Designing a minibinder for a MazG-related protein

The target is a MazG-related protein from Gammaproteobacteria.

Target sequence: MHRIPALDWIIDYLEKGNIPYLICGGLAAQAYGSKRQLADIDLYVPDQLINQISYMGKDYVTFGPAHHIGEKWDLTYVQFNYIDQIVEIGSDKECKIYDSISKSWCQKKLDFKKYQLLSLYGRQLRVMEKDELITYKRKLGRQVDLEDVSQFV

Starting binder sequence: MLEELIEVVEEMIEEVEDEELKLTLKGIKGSLEFLQDYENGELDKDRYAQMKKHEVEFIVEQLEKSEEIRELAKEKGVDDMEEVIEEIKEIVNN

Backbone model:
């Protein structure tokens, strides 16, 4: 049974505190059948709690919490490095993604009650629903996103 | 002031049934605890200056816009929320 210490670290905290979350990105893709090697651990939480999480992990913070505008995301997030594994946590406050199809920024609305419980790396995870993840990755449109979607079961 | 406010927020969290408001109060509590450690000299001020700014902005935003939080705080003895907000804002400048 393969465990990821950083995943255990963050999920143990979130579950103990009954903090809503949604696994997304490459980890979510693996949960639905992607064979791609995991890069970062990506998840979303309610904006009200990103500060509490940032304080809990303050010794491992490498960015934020702060608003960031990149090529594909416009959101508030915090980044941790825990035992050589990057964990990125975005908030739901005015989260936007760049839709590569329409070539415009669109709001990503998150519903933390809409998830699938899926087992991966020895844990049960609250993963963004499959159809939502497909839409999300198609909008992002990076090669890895489209590869992930092609492998979903 | 931070210690007192943390205790008040803890009482609110125990009494509130609305899940969204409860999440907001938990967030405020966490930010206040960070600021308490920052003010007590327990954190490297250069390393955590950006986090401090974000934490102060979050608390101020919630206290300015939520009439529910203001009303609950008043019931628990916080009579001058504007003074509390100004004191929290000053932490950014410390």
């Amino acid at each position: 049974m393969h465990r990821i210490p950083a995943l255990d670290w963050i999920i143990d905290y979130l579950e103990k505190g009954n903090i809503p979350y949604l696994i997304c990105g490459g980890l979510a893709a693996q949960a639905y059948g992607s064979k791609r090697q995991l890069a970062d651990i990506d998840l979303y939480v309610p904006d009200q709690l990103i500060n509490q999480i940032s304080y809990m992990g303050k010794d491992y913070v490498t960015f934020g919490p702060a608003h960031h505008i990149g090529e594909k995301w416009d959101l508030t997030y915090v980044q941790f490095n825990y035992i050589d594994q990057i964990v990125e946590i975005g908030s739901d406050k005015e989260c936007k993604i760049y839709d590569s199809i329409s070539k415009s920024w669109c709001q990503k609305k998150l519903d933390f009650k809409k998830y699938q419980l899926l087992s991966l790396y020895g844990r049960q995870l609250r993963v963004m629903e499959k159809d939502e993840l497909i839409t999300y990755k198609r909008k992002l449109g990076r090669q890895v996103d489209l590869e992930d979607v092609s492998q979903f079961v | 002031m931070l210690e007192e406010l943390i205790e008040v927020v803890e009482e609110m969290i125990e009494e509130v049934e609305d899940e969204e408001l409860k999440l907001t109060l938990k967030g405020i509590k966490g930010s206040l605890e960070f600021l308490q450690d920052y003010e007590n000299g327990e954190l490297d001020k250069d390393r955590y200056a950006q986090m401090k700014k974000h934490e102060v902005e979050f608390i101020v935003e919630q206290l300015e816009k939520s009439e529910e939080i203001r009303e609950l705080a008043k019931e628990k003895g916080v009579d001058d929320m504007e003074e509390v907000i100004e004191e929290i804002k000053e932490i950014v400048n410390n």

All structures and binding effects described here are computed predictions, not experimental measurements.

Problem: The starting binder is the first template, the best design so far on which each candidate is built. If I introduce Thr24His, does predicted binding go down?

Solution: Yes, it drops. Thr24, in the binder's second helix, only grazes target Gln48, yet with histidine there the binder cannot be placed reliably on the target. The larger ring may be hard to accommodate. The template stays as it is.

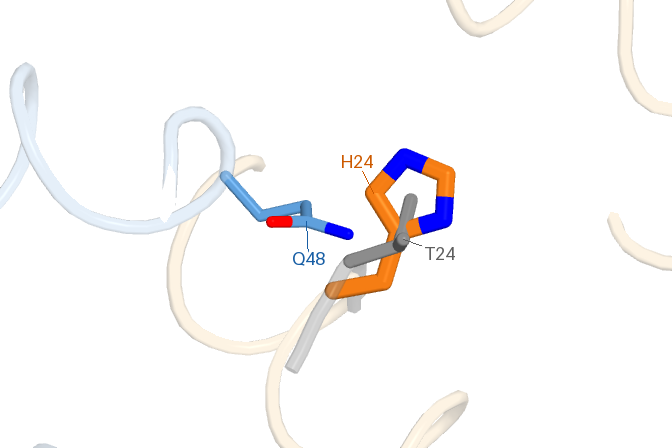
Thr24His beside target Gln48, with the old side chain in gray, the new one in orange and the target in blue. Each close-up shows one of several predicted models, with close polar atoms joined by dashes; the text goes by what most predictions agree on, which may be fewer bonds.

Problem: Is the His54Met candidate predicted to be a stronger or weaker binder than the template?

Solution: Weaker. His54, in the binder's third helix, hydrogen-bonds to target Asn51 and rests against target Pro65. The methionine candidate has no dependable binding arrangement and is set aside. Methionine is a poor hydrogen-bond partner, which suggests that this spot prefers a polar side chain.

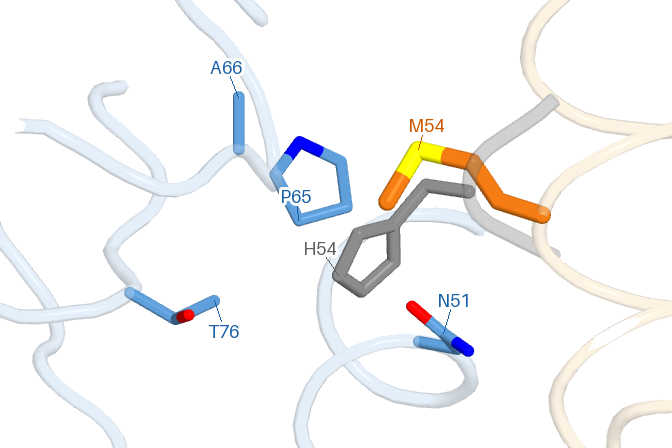
His54Met with target Asn51, Pro65, Ala66 and Thr76.

Problem: In terms of predicted binding, is Phe34Ile an improvement or a regression?

Solution: A large improvement, and it becomes the template. In the second helix, phenylalanine lies against target Tyr55, while isoleucine touches both Tyr55 and target Gln52. Binder Tyr48 gains a hydrogen bond to target Asp59, and binder Met51 trades target Pro65 for Lys58. A more compact hydrophobic side chain may let the helices settle better against the target.

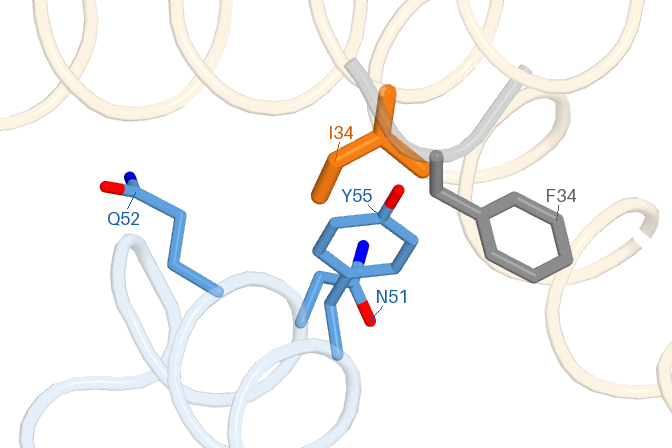
Phe34Ile with target Asn51, Gln52 and Tyr55.

Problem: True or false: the Leu23Ile candidate is expected to outperform the template in binding.

Solution: False, it is expected to underperform badly, so leucine stays. Both isomers reach from the second helix to target Gln48 and Leu49, so the local contacts do not explain the gap. Farther away, binder Arg47 loses its hydrogen bond to the backbone of target Asp59. Branching nearer the helix backbone may subtly disturb the fit.

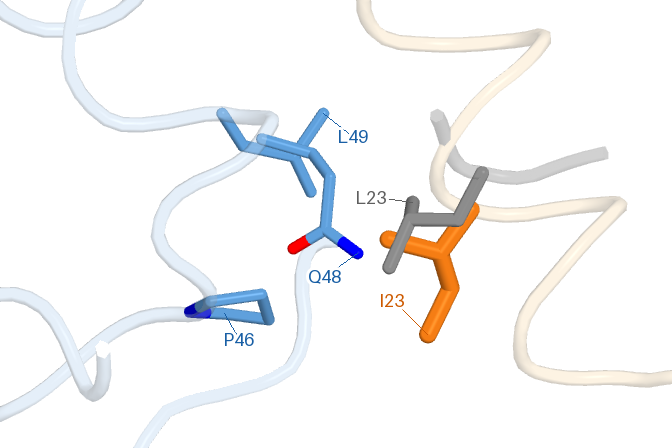
Leu23Ile with target Pro46, Gln48 and Leu49.

Problem: If I introduce Leu23Phe, Thr24Ser and Glu55Asn together, does modelled binding go down?

Solution: Yes, it drops, and the template is kept. Binder Phe23 retains leucine's contacts and adds target Pro20, but Ser24 gives up threonine's hydrogen bond to target Gln48, and Asn55, in the binder's third helix, gives up glutamate's to target Asn51. The binder shifts, making new contacts through its Lys26 and Gly27 while its Asp37, Leu43 and Arg47 lose interactions with target Tyr55, Lys58 and Asp59, respectively. No single substitution can be blamed.

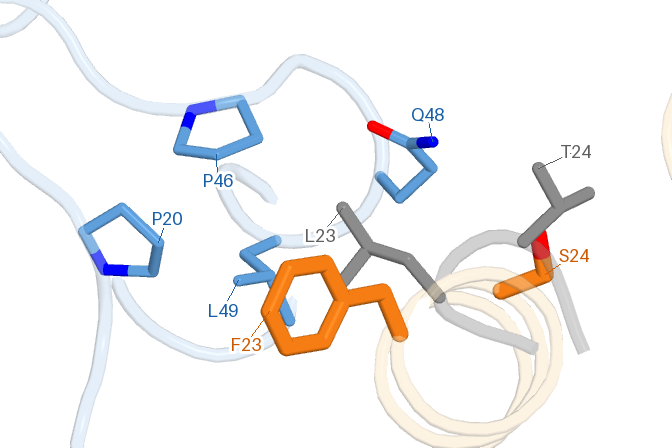
Leu23Phe and Thr24Ser with target Pro20, Pro46, Gln48 and Leu49.

Problem: Is a candidate carrying Glu20Asn, Lys26Thr and Ser31Tyr predicted to bind more strongly or more weakly than the template?

Solution: Much more weakly, so it is discarded. In the template's second helix, Glu20 hydrogen-bonds to target Gln48, the Lys26 backbone bonds to target Gln52, and Ser31 brushes target Asn51. The candidate yields no trustworthy complex. Shortening the glutamate or crowding the interface with tyrosine could each contribute, but their effects cannot be separated.

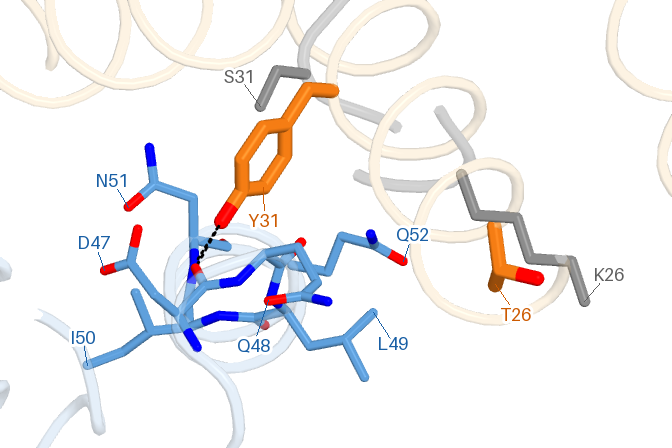
Ser31Tyr and Lys26Thr with the target stretch from Asp47 to Gln52.

Problem: For computed binding, is Phe58Leu an improvement or a regression over the template?

Solution: A large regression. Phe58, in the binder's third helix, lies against Gln48 in a target loop, and with leucine the binder's placement becomes uncertain. Hydrophobicity alone seems insufficient, perhaps because a broad, flat ring covers the glutamine better. Phenylalanine stays.

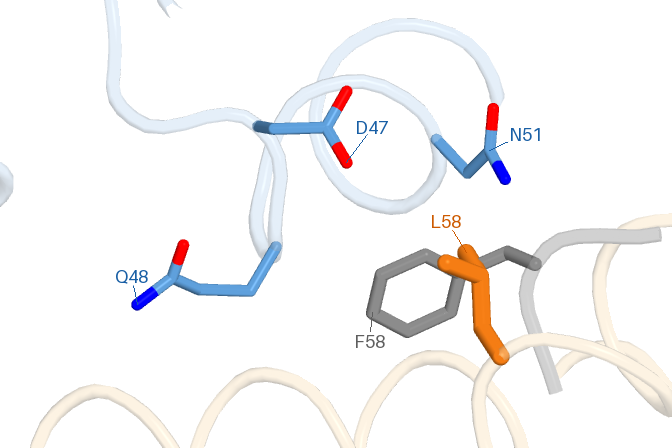
Phe58Leu with target Asp47, Gln48 and Asn51.

Problem: True or false: combining Ser31Asn, Tyr48Phe and His54Ser is predicted to give better binding than the template.

Solution: True, and all three are carried forward. Binder Asn31 presses against target Asn51 and hydrogen-bonds to it, where serine hardly reached. In the binder's third helix, Phe48 keeps the contact with target Lys58 but lacks tyrosine's hydrogen bond to target Asp59.

Binder Ser54 bonds to the backbone of target Pro65 and, through its own backbone, to target Asn51, so histidine's partners stay engaged. Binder Gln50 also gains a bond to the Pro65 backbone, while binder Glu55 loses its bond to Asn51. The rearranged polar network may explain the gain, but credit belongs to the set.

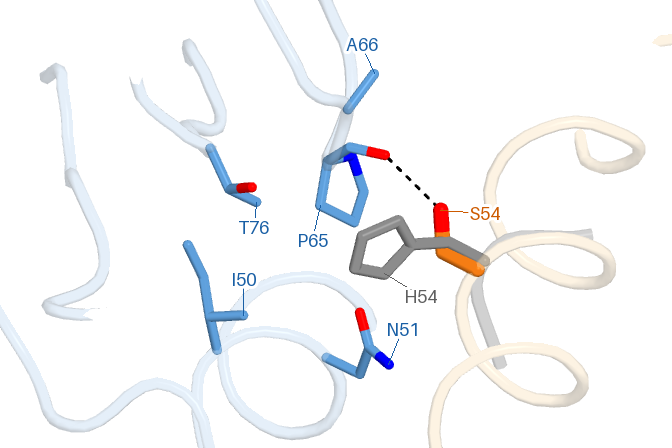
His54Ser with target Ile50, Asn51, Pro65, Ala66 and Thr76.

Problem: Is the Phe58Tyr candidate modelled as a stronger or weaker binder than the new template?

Solution: Neither, it is about on par, and the template is unchanged. Tyrosine covers target Gln48 as phenylalanine does, although binder Leu23 loses touch with target Pro46. The shared six-membered ring appears to be what matters, with the hydroxyl adding no evident benefit.

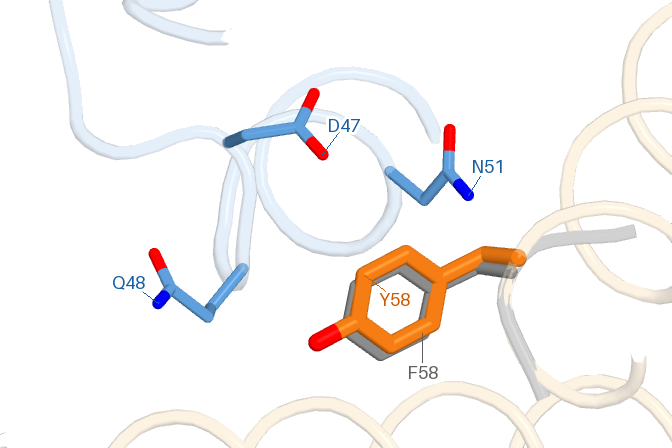
Phe58Tyr with target Asp47, Gln48 and Asn51.

Problem: If I introduce Gly27Asn, Gly30His and Ile34Val, does expected binding go down?

Solution: Yes, it drops steeply, and none is kept. In the template's second helix, both glycines skim target Gln52, Gly27 also skims target Gln48, and Ile34 meets target Gln52 and Tyr55. No convincing bound structure emerges for the candidate. The glycines may allow a close approach that larger residues block, though trimming isoleucine to valine could also matter.

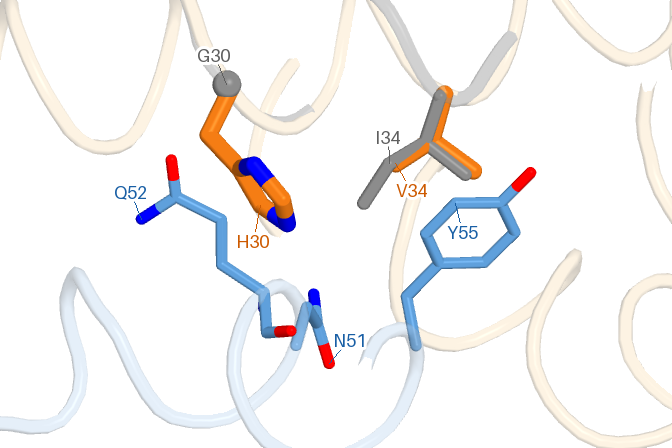
Ile34Val and Gly30His, laid onto the template's pose, with target Asn51, Gln52 and Tyr55.

Problem: In terms of predicted binding, is Phe58Gln an improvement or a regression?

Solution: A large regression, so the template stands. Binder Gln58 still touches target Gln48 and adds hydrogen bonds to target Asp47 and Asn51. Binder Ser54 gains a bond to Asn51 too, but it and binder Gln50 lose theirs to the backbone of target Pro65. Polar groups must shed water to pair up, and the new bonds apparently do not repay the lost ring and backbone contacts.

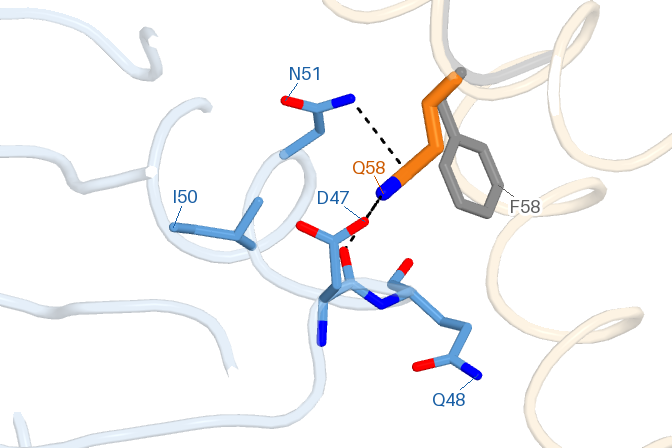
Phe58Gln with target Asp47, Gln48, Ile50 and Asn51.

Problem: True or false: the Glu55Ala candidate would outperform the template in computed binding.

Solution: True, and it becomes the template. Binder Glu55 by now leans on target Asn51 without a hydrogen bond, and alanine makes only glancing contact. Binder Ile34 exchanges target Gln52 for Asn51, and binder Met51 picks up target Val61. Removing a charged group that no longer bonds to the target plausibly makes this patch easier to bury.

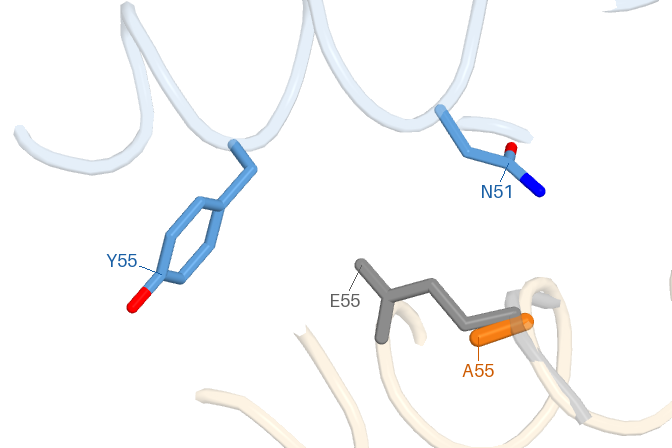
Glu55Ala with target Asn51 and Tyr55.

Problem: If I introduce Asn31Tyr, Arg47Tyr and Phe48Glu, does predicted binding go down?

Solution: Yes, sharply, and the candidate is dropped. In the template, Asn31 hydrogen-bonds to target Asn51, Arg47 in the third helix forms a salt bridge with target Asp59, and Phe48 lies along target Lys58. With all three replaced, the complex cannot be modelled with confidence. Added bulk, a lost positive charge and an acid in place of a ring are all possible causes.

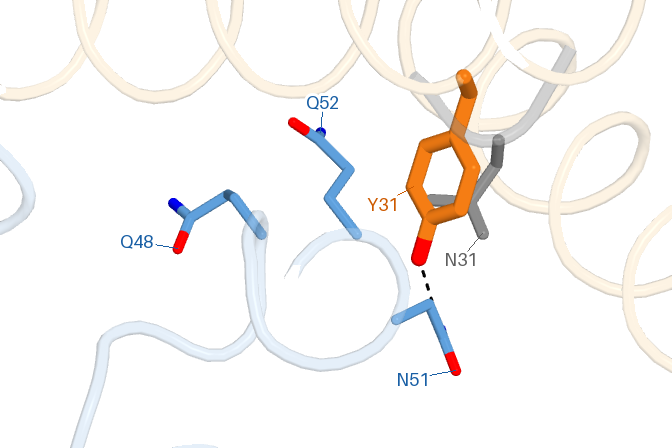
Asn31Tyr with target Gln48, Asn51 and Gln52.

Problem: Is the Asn31Gln candidate expected to be a stronger or weaker binder than the template?

Solution: Far weaker, so asparagine remains. Glutamine preserves the hydrogen bond and contact with target Asn51 and adds a bond to the backbone of target Gln48. However, binder Thr24 loses its bond to Gln48, and binder Gln50 loses its hold on target Gly64 and Pro65. The extra methylene may satisfy nearby partners at the expense of the wider fit.

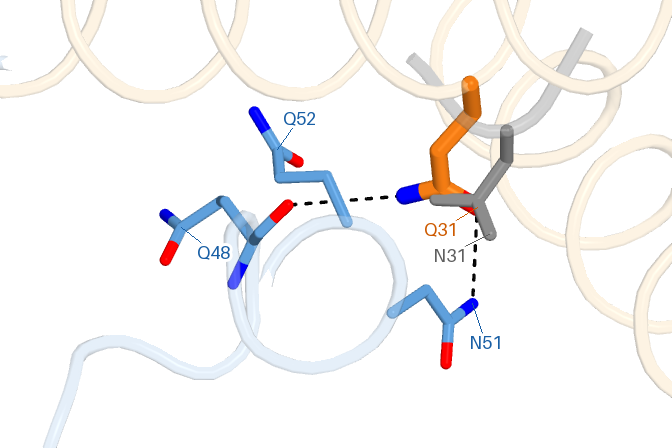
Asn31Gln with target Gln48, Asn51 and Gln52.

Problem: For modelled binding, is Phe58His an improvement or a regression?

Solution: A large regression, and it is not adopted. Histidine sits against target Asp47 instead of Gln48 and hydrogen-bonds to target Asp47 and Asn51, while binder Gln50 gains contact with target Ala66. Although aromatic, this smaller, polar ring seems a poor replacement for a broad nonpolar face over Gln48.

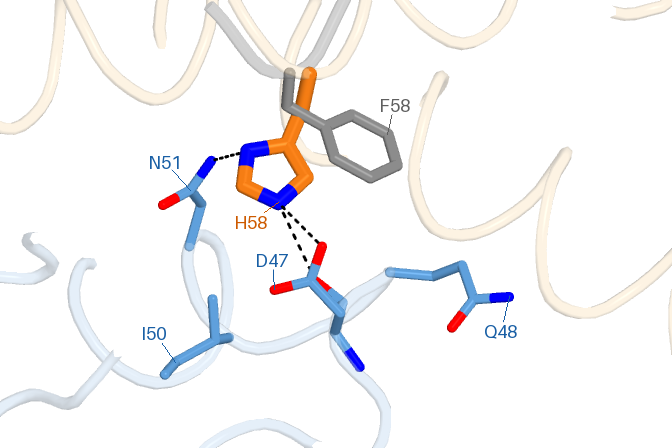
Phe58His with target Asp47, Gln48, Ile50 and Asn51.

Problem: True or false: the Ile34Trp candidate is predicted to bind better than the template.

Solution: False, it falls far short, and isoleucine is retained. Isoleucine touches target Asn51 and Tyr55, whereas tryptophan keeps only Tyr55. Binder Met51 gains target Pro65, but binder Thr24 loses its bond to target Gln48, and binder Gln50 its contacts with target Gly64 and Pro65. As with the original phenylalanine, a bulky ring here may keep the binder from seating well.

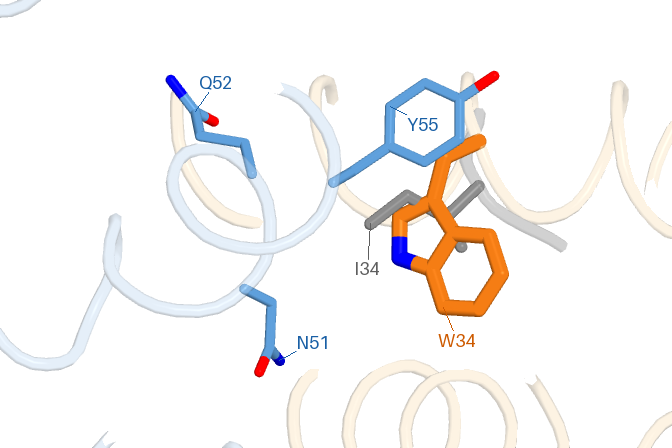
Ile34Trp with target Asn51, Gln52 and Tyr55.

Problem: If I introduce Ala55Val, does computed binding go down?

Solution: No, it holds about steady, and the template keeps alanine. Valine makes fuller contact with target Asn51. Binder Ile34 adds target Gln52, binder Gln50 adds target Ala66, and binder Met51 trades target Val61 for Pro65. These changes bring no clear advantage, suggesting that either small nonpolar residue will serve.

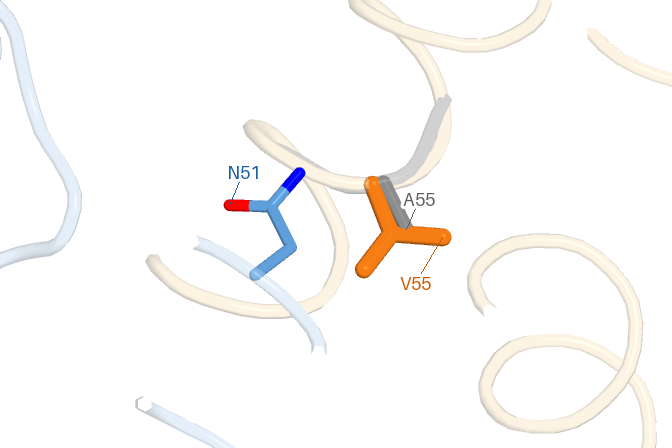
Ala55Val beside target Asn51.

The best design overall carries Ser31Asn, Phe34Ile, Tyr48Phe, His54Ser and Glu55Ala. It is predicted to bind far better than the starting binder, and its interface is modelled with confidence.

Final binder sequence: MLEELIEVVEEMIEEVEDEELKLTLKGIKGNLEILQDYENGELDKDRFAQMKKSAVEFIVEQLEKSEEIRELAKEKGVDDMEEVIEEIKEIVNN

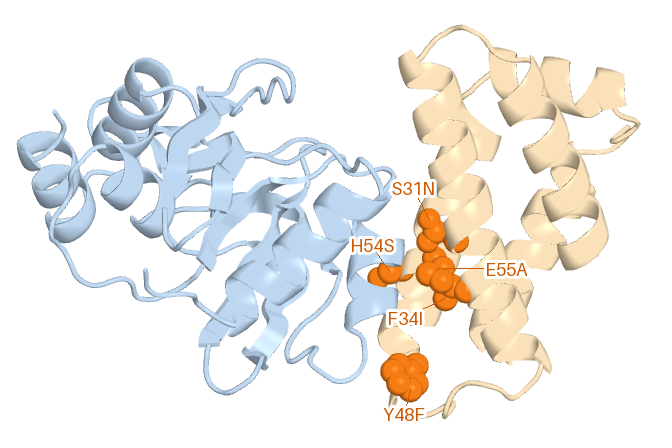
The final complex, with the target in pale blue, the binder in pale orange and the side chains that differ from the start as orange spheres.

The predictions favor a binder whose second and third helices surround target Gln48, Asn51 and Tyr55. Around Gln48, they favor leucine at binder position 23 and phenylalanine or tyrosine at 58, with hydrogen bonds from binder Glu20 and Thr24. Along the target helix bearing Asn51 and Tyr55, they favor isoleucine at binder position 34 and a small nonpolar residue at 55. Short polar side chains at 31 and 54, asparagine and serine, do well together with phenylalanine at 48, which rests on target Lys58. Binder Asp37, Leu43 and Met51 also meet target Tyr55, binder Gln50 bonds to the backbone of target Pro65, and binder Arg47 and Glu61 form salt bridges with target Asp59 and Lys93, though none of these supporting residues is tested alone.

On the binder, the predictions argue against large aromatics at 34, leucine, glutamine or histidine at 58, histidine at 24 and methionine at 54, and even against the conservative Leu23Ile and Asn31Gln. An added hydrogen bond is no assurance of better predicted binding, especially when it comes at the cost of the ring over target Gln48 or of contacts elsewhere along the helices.